Client: The target is a DUF3024 domain-containing protein from Rhodonellum: MEFNPFHLREIQSILNPWLEEKRPPVELREEMDLQCTIKDQNIVLEEISPSFRSPTIKLTIPLAKITFVNAKNEWKIYWMRASGKWELYKPDKKISTLEEILKEISDDPYGCFFG

The starting antibody Fv, numbered sequentially along each chain, is: VH: QVQLVESGGGVVQPGRSLRLSCAASGFRFILAPMHWVRQAPGKGLEWVALIKYFSGDKYYSDSVKGRFTISRDNSKNTLYLQLKSLRPDDTAVYYCVGKLDPRARNALDHWGQGTLVTVSS VL: DIQMTQSPSSLSASIGDRVTITCRASRHVVPIANWYQHKPGRAPKLLIYENDHLHAGVPSRFSGSGSGTDFTFTISSLQPEDFATYYCQQFEKNQWAFGGGTKVDIK

Predicted structure:
């Protein structure tokens, strides 16, 4: 199931400016960049960077997954564990809107997304 | 090879100021959250401060808030800690710490050897 | 306000002993603990991250576990190079905190 075109435009209007603010300066993007992929009802934030252990190899590192759950009309946030599994992100405050979610990911109060 | 080299420690009198530096090499400094951690003689490790990447947000322990300032110069790959209004209980070895391994991103995985600050009359 | 209680504060053990150290958080949203080894005159070293993952180059005699607010660190067979002080570490709301430390001495 995918976002309808109207909802997708709303999401992109919020997501795209946020992502551009968080991306490194153009001259540094060979060393690290950020991207978001929207597929079905998932927004996945990823880092593109050289491997720490093998710096000549570029890796795509998942950082966050933001899922809209139609049945509950709500967003869920997941973070990537060292095990390679997505874990539900449950902060002790209410986070409801996409803007609030992106701010929470930016603030990263538990080191789950950017460290 | 990754290196974190602290400098600027020394003996100072109470109430005085000091600036610590940490020269970083061998990794993508601009992409790394950076920390200061200290250990007073005979005491445990104490987290002091954090600066997030791209000269982002700064966070401090309650023990130093309002007196210490963390900063970074990404063009020089250098982390700083400005220590003001020093007290005898600020006497410690100060460690520069980077978070480099993306699989251990919420851990303090790379440490410098430390620089000693002694605050005494 | 996260409070961390690490115990014991010190212990004496012989080479070959099994050593167990615990860390308890008063509360937290993300139940993650990291463990460090610190020897006098040396930089601290990350051993265990995200409860039970060994950092690169760390021997398999070190292990960790945890659930909720309780976290455990174990050395299965103590070696001469393992005499050190060990720290747990957690974080909440961009506040980073270490446990009080456990000094492991030769018996």
């Amino acid at each position: 199931m995918e976002f309808n075109p109207f909802h997708l435009r709303e999401i992109q209007s919020i997501l795209n400016p946020w992502l551009e603010e968080k991306r490194p300066p153009v001259e540094l993007r060979e060393e690290m960049d950020l991207q978001c992929t929207i597929k079905d009802q998932n927004i996945v934030l990823e880092e593109i960077s050289p491997s720490f252990r093998s710096p000549t190899i570029k890796l795509t590192i998942p950082l966050a997954k933001i899922t809209f759950v139609n049945a509950k009309n709500e967003w869920k946030i997941y973070w990537m564990r060292a095990s390679g599994k997505w874990e539900l992100y449950k902060p002790d405050k209410k986070i409801s809107t996409l803007e609030e979610i992106l701010k929470e990911i930016s603030d990263d109060p538990y080191g789950c997304f950017f460290g | 090879q990754v290196q974190l080299v602290e400098s600027g420690g020394g003996v100072v009198q109470p109430g005085r100021s000091l600036r610590l530096s940490c020269a970083a090499s061998g990794f993508r400094f601009i992409l790394a959250p950076m920390h200061w951690v200290r250990q007073a003689p005979g005491k445990g490790l104490e987290w002091v401060a954090l600066i997030k990447y791209f000269s982002g947000d700064k966070y401090y322990s309650d023990s130093v808030k309002g007196r210490f300032t963390i900063s970074r110069d990404n063009s020089k790959n250098t982390l700083y800690l400005q220590l003001k209004s020093l007290r005898p209980d600020d006497t410690a070895v100060y460690y520069c710490v980077g978070k480099l391994d993306p699989r251990a991103r919420n851990a303090l995985d790379h440490w410098g050897q430390g620089t000693l600050v002694t605050v005494s009359s | 306000d996260i409070q961390m209680t690490q115990s014991p504060s010190s212990l004496s053990a012989s080479i070959g002993d099994r050593v167990t150290i615990t860390c308890r958080a008063s509360r937290h949203v993300v139940p993650i603990a990291n463990w460090y080894q610190h020897k006098p005159g040396r930089a601290p070293k990350l051993l265990i991250y995200e409860n039970d993952h060994l950092h690169a180059g760390v021997p398999s005699r070190f292990s960790g576990s945890g659930s909720g607010t309780d976290f455990t660190f174990t050395i299965s067979s103590l070696q001469p190079e393992d005499f050190a002080t060990y720290y747990c570490q957690q974080f909440e709301k961009n506040q980073w905190a270490f446990g009080g430390g456990t000094k492991v001495d030769i018996k």

Consultant: All structures and outcomes here are model predictions, and none has been tested experimentally.

Client: True or false: with heavy-chain Arg105Thr/light-chain Glu50Ala, the binder no longer binds as well as the starting design.

Consultant: True, predicted binding is far weaker. Light-chain Glu50, in CDR-L2, forms a salt bridge with target Arg81, hydrogen-bonds to the Ala82 backbone and rests against Trp79. Small, uncharged alanine only grazes Arg81. In CDR-H3, Thr105 packs against target Trp79 and Cys112 but loses arginine's hydrogen bond to the Cys112 backbone. Either loss could matter. The starting sequence remains the working design.

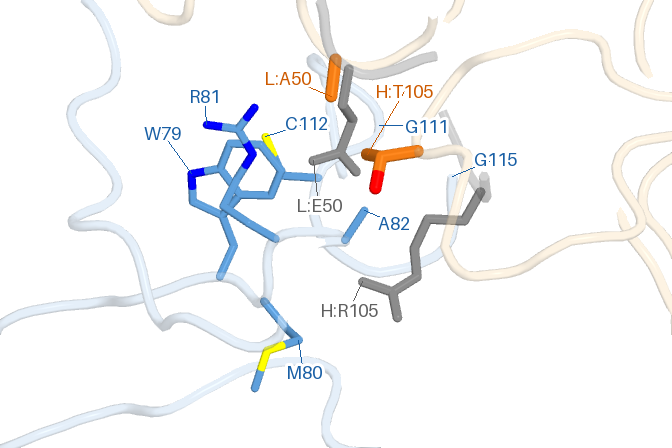
Heavy-chain Arg105Thr/light-chain Glu50Ala near target Trp79, Arg81, Ala82 and Cys112, with old side chains gray, new ones orange and target residues blue. Each close-up shows one of several predicted models, with close polar atoms joined by dashes; the text counts only contacts that most of the models share.

Client: I'm worried heavy-chain Tyr59His/Asp101Ser with light-chain Glu50Ile might wreck binding. Should I be?

Consultant: Yes, binding is predicted to worsen sharply, so these are dropped. The two heavy-chain positions have little or no target contact before or after. That points suspicion at Ile50, which brushes target Trp79 and Arg81 but cannot replace glutamate's charge or side-chain hydrogen bond.

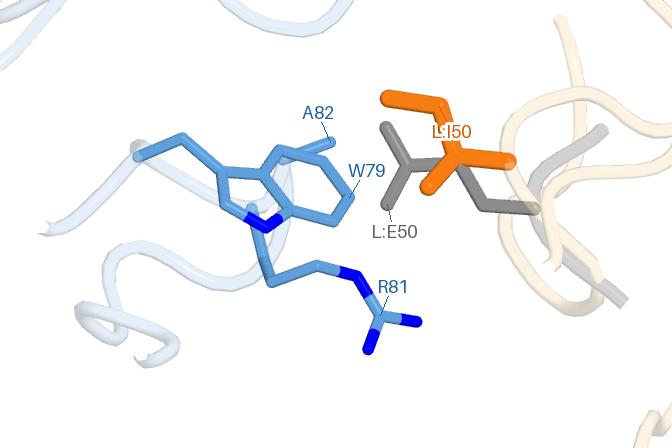
Light-chain Glu50Ile beside target Trp79, Arg81 and Ala82.

Client: What's the likely effect of heavy-chain Tyr53Gly/Phe54Pro/Asp101Asn?

Consultant: Likely a loss in binding, so the working design stays. In CDR-H2, Tyr53 lies against target Met32, and glycine gives that up. Position 54 goes from grazing target Lys22 to grazing Leu28, while 101 has no steady contact either way. The lost packing may be responsible, though adjacent glycine and proline could also reshape the loop.

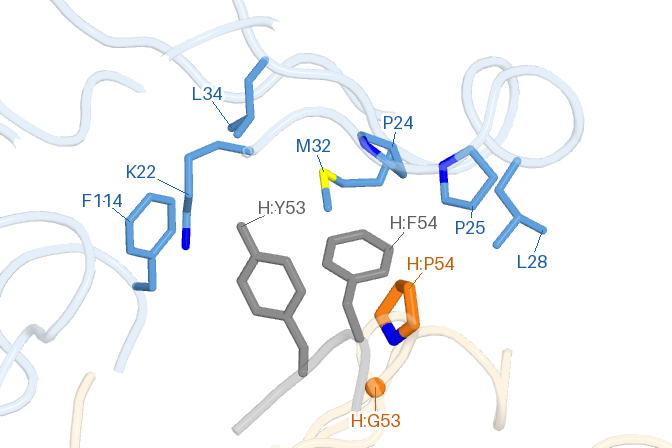
Heavy-chain Tyr53Gly/Phe54Pro near target Lys22, Leu28 and Met32.

Client: Does the heavy-chain Pro33Tyr/Lys99Met and light-chain Ala56Gly variant outperform the working design?

Consultant: No, they are predicted to perform alike, and it isn't kept. Tyr33 in CDR-H1 retains proline's contact with target Gly115 and also reaches Phe114. Met99 meets Gly115 as lysine does, and light-chain 56 stays off the target. The extra aromatic contact brings no evident net benefit.

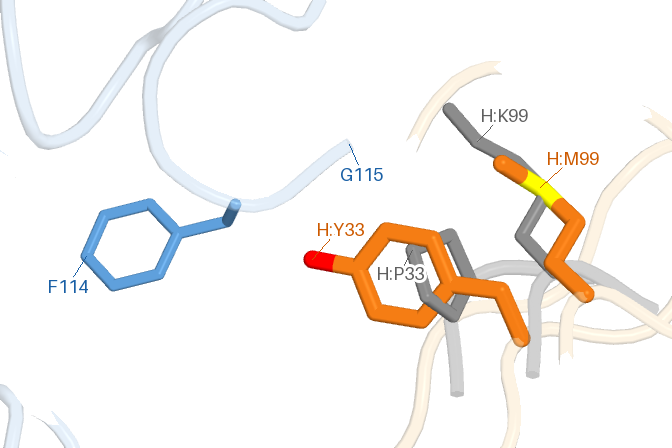
Heavy-chain Pro33Tyr/Lys99Met beside target Phe114 and Gly115.

Client: True or false: heavy-chain Lys99Val/light-chain His53Tyr binds less well than the working design.

Consultant: False; it is expected to bind about as well, and the working design stands. The shorter Val99 loses touch with target Gly115, suggesting that this contact is dispensable. In CDR-L2, tyrosine sits against target Ala82 as histidine does, one ring standing in for another.

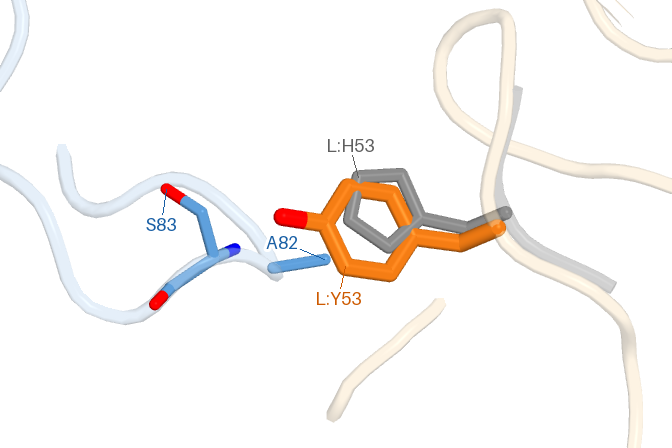
Light-chain His53Tyr beside target Ala82 and Ser83.

Client: Should I worry about light-chain Val30Ile/Lys93Asp?

Consultant: No, it seems to leave predicted binding alone, and isn't adopted. Val30 in CDR-L1 nestles against target Trp79, Tyr110 and Cys112; isoleucine keeps Tyr110 and trades the others for Tyr89. Position 93 in CDR-L3 hydrogen-bonds to target Pro109 backbone to backbone, which probably explains why reversing its charge is tolerated.

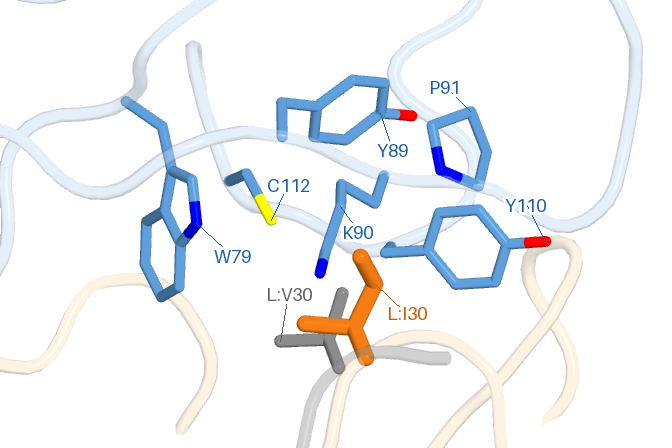
Light-chain Val30Ile among target Trp79, Tyr89, Tyr110 and Cys112.

Client: What should I expect from heavy-chain Phe54Gly/Leu100Ile with light-chain Glu92Ala?

Consultant: Likely no real change in binding, so nothing carries forward. The heavy-chain positions have little target contact to lose. Ala92 keeps glutamate's packing against target Tyr110 and removes a negative charge near target Asp92, which also gains a salt bridge to light-chain Arg27. That looks favorable, and the contacts don't explain why no gain follows.

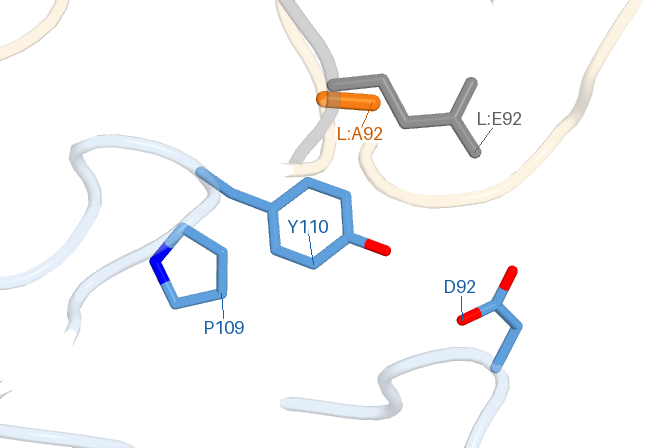
Light-chain Glu92Ala near target Asp92, Pro109 and Tyr110.

Client: Does heavy-chain Phe54Val/Arg105Phe with light-chain Glu50Ile beat the working design?

Consultant: No, it is predicted to underperform badly and is discarded. The variant has no reliable modelled placement on the target, so its contacts are unknown. Hydrophobic side chains cannot reproduce Arg105's hydrogen bond to target Cys112 or Glu50's salt bridge to target Arg81, which is a plausible cause.

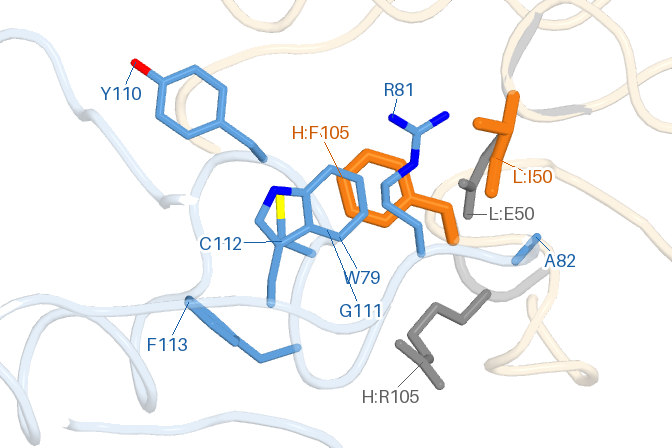
Heavy-chain Arg105Phe/light-chain Glu50Ile, laid onto the earlier design's pose, near target Trp79, Arg81, Ala82 and Cys112.

Client: True or false: heavy-chain Lys99Asn/light-chain Asn94Phe weakens binding.

Consultant: False; predicted binding is about the same, and the working design is unchanged. Asn99 only skims target Gly115, where lysine packs. In CDR-L3, Phe94 loses asparagine's hydrogen bond to the target Asp107 backbone but packs against that residue and keeps the backbone bond to Pro109. The new packing may offset the loss.

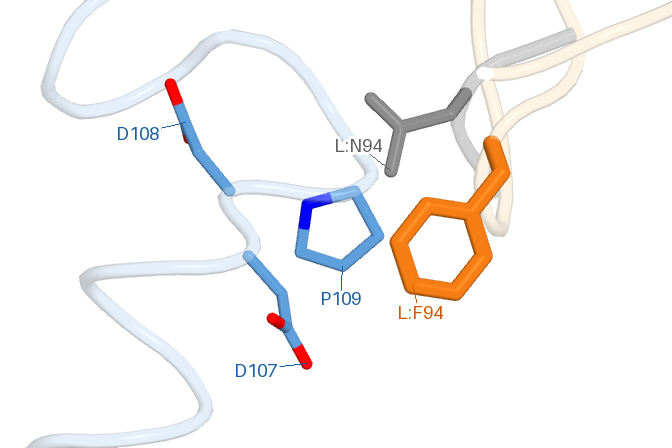
Light-chain Asn94Phe beside target Asp107, Asp108 and Pro109.

Client: Could heavy-chain Arg103Leu/light-chain Lys93Asp damage binding?

Consultant: On the contrary, the prediction is stronger binding, and this becomes the working design. Arg103 in CDR-H3 hardly reaches target Ala82, whereas leucine settles against Leu59 and Ile61, hydrophobic residues on a target strand. Asp93 keeps the backbone bond to target Pro109. Since Lys93Asp gave no gain alongside Val30Ile, leucine is the likelier contributor, though it isn't tested alone.

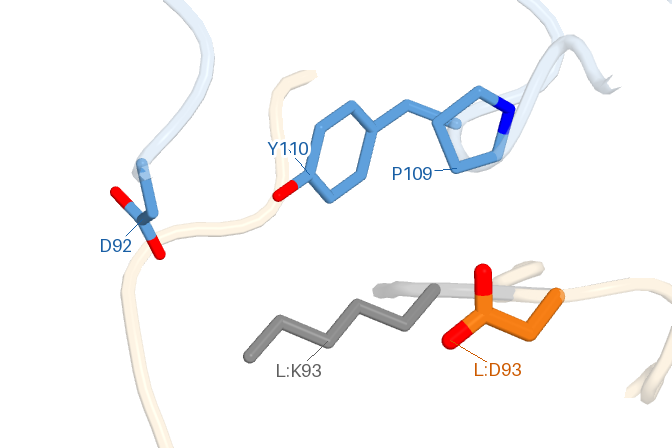
Light-chain Lys93Asp near target Asp92, Pro109 and Tyr110.

Client: What's the likely effect of heavy-chain Leu31Ile with light-chain Glu50Tyr/Asp93Gly?

Consultant: Likely a large loss in binding, so they are left out. Ile31 in CDR-H1 keeps target Glu31 and exchanges Met32 for Pro50, while Gly93 preserves the backbone bond. Tyr50 still covers target Arg81 and Ala82, but the salt bridge, hydrogen bond and Trp79 contact disappear. Bulk appears to be a poor substitute for the carboxylate.

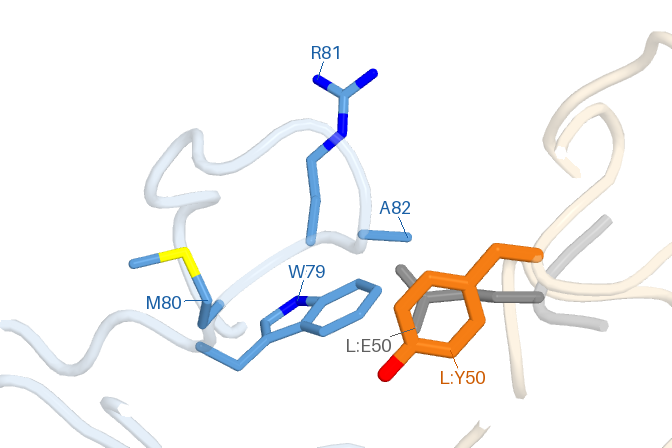
Light-chain Glu50Tyr beside target Trp79, Arg81 and Ala82.

Client: Does heavy-chain Tyr53Gly with light-chain Glu50Ile/Phe91Trp outperform the working design?

Consultant: No, it falls far short in predicted binding and is set aside. Gly53 loses target Met32, and Trp91 in CDR-L3 keeps target Tyr110 and Gly111 but loses Pro109. Ile50 packs against target Trp79 and Arg81, with a backbone hydrogen bond to the latter, and light-chain Asp52 takes over the salt bridge. That doesn't rescue the variant, so Glu50's particular geometry may matter as well as its charge.

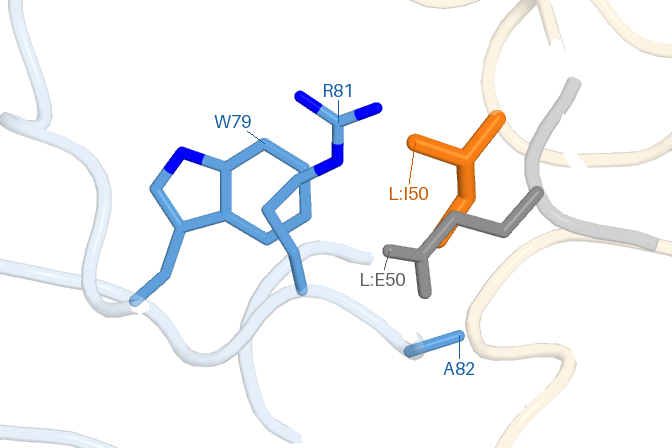
Light-chain Glu50Ile against target Trp79, Arg81 and Ala82.

Client: True or false: with heavy-chain Tyr53Arg/Arg105Lys and light-chain Pro31Asp, the binder falls behind the working design.

Consultant: False; it is predicted to bind better and becomes the working design. Heavy-chain Arg53 keeps the packing on target Met32 and adds a salt bridge to Glu47. Lys105 keeps arginine's current hydrogen bond to the target Met80 backbone, swaps one to Phe113 for Cys112, and packs against Cys112 and Gly115 instead of Leu63 and Phe114. In CDR-L1, Asp31 gives up proline's contacts with target Tyr110 and Cys112 for a second salt bridge to Arg81, despite target Glu87 nearby. The added charge pairs plausibly help, but the mutations can't be credited separately.

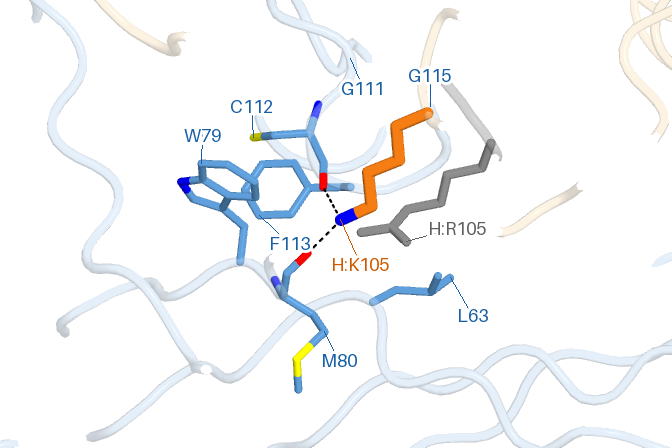
Heavy-chain Arg105Lys among target Met80, Cys112, Phe113 and Gly115.

Client: I'm worried about heavy-chain Leu103Tyr with light-chain His55Tyr/Gln95Lys. Should I be?

Consultant: No, the combination is expected to enhance binding, and all three enter the working design. Leu103 no longer has a steady contact at this stage, and the larger tyrosine reaches target Ile61. In CDR-L2, Tyr55 hydrogen-bonds to target Arg53, where histidine has no steady contact. That target arginine also gains a salt bridge with heavy-chain Asp101. Position 95 stays off the target, so the tyrosines are the likelier contributors.

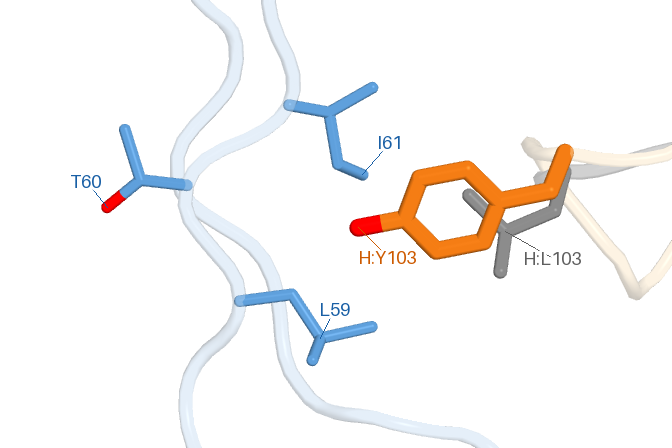
Heavy-chain Leu103Tyr beside target Leu59, Thr60 and Ile61.

Client: What's the likely effect of light-chain Tyr49His/Asp93His?

Consultant: Likely no real change in binding, so the working design stays. Framework position 49 only grazes target Ala82 with either ring. His93 adds packing against target Pro109 and keeps the backbone bond, as every residue tried there does.

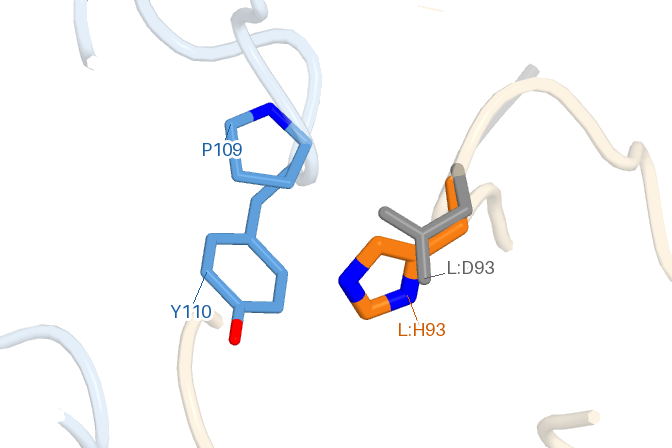
Light-chain Asp93His beside target Pro109 and Tyr110.

Client: Which design is best overall?

Consultant: The one carrying heavy-chain Tyr53Arg/Arg103Tyr/Arg105Lys and light-chain Pro31Asp/His55Tyr/Lys93Asp/Gln95Lys. It is predicted to bind far better than the start, with a confidently modelled interface.

Its sequence is: VH: QVQLVESGGGVVQPGRSLRLSCAASGFRFILAPMHWVRQAPGKGLEWVALIKRFSGDKYYSDSVKGRFTISRDNSKNTLYLQLKSLRPDDTAVYYCVGKLDPYAKNALDHWGQGTLVTVSS VL: DIQMTQSPSSLSASIGDRVTITCRASRHVVDIANWYQHKPGRAPKLLIYENDHLYAGVPSRFSGSGSGTDFTFTISSLQPEDFATYYCQQFEDNKWAFGGGTKVDIK

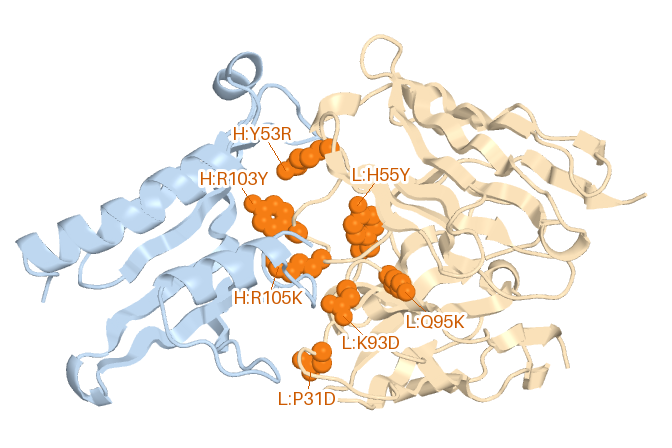
The whole final complex, with the target pale blue, the binder pale orange and side chains that differ from the start as orange spheres.

Client: What does this target want from a binder?

Consultant: The predictions most consistently favor glutamate at light-chain 50, facing target Arg81 and Ala82. Every variant replacing it fares far worse, though each carries other mutations too. They also favor complementary charges nearby and across the interface: light-chain Asp31 toward target Arg81, heavy-chain Arg53 toward target Glu47, and heavy-chain Asp101 toward target Arg53, alongside a hydrogen bond from light-chain Tyr55.

Heavy-chain 103 appears to suit a hydrophobic or aromatic side chain reaching target Ile61, and 105 a long, basic one donating hydrogen bonds to the target backbone. Nonpolar light-chain residues 29, 30, 32 and 91 cover the patch around target Trp79 and Tyr110. Light-chain 93 binds through its backbone and, like heavy-chain 99, seems to accept varied side chains.

The predictions argue against removing the Glu50 carboxylate and, less firmly, against glycine at heavy-chain 53 or threonine and phenylalanine at heavy-chain 105.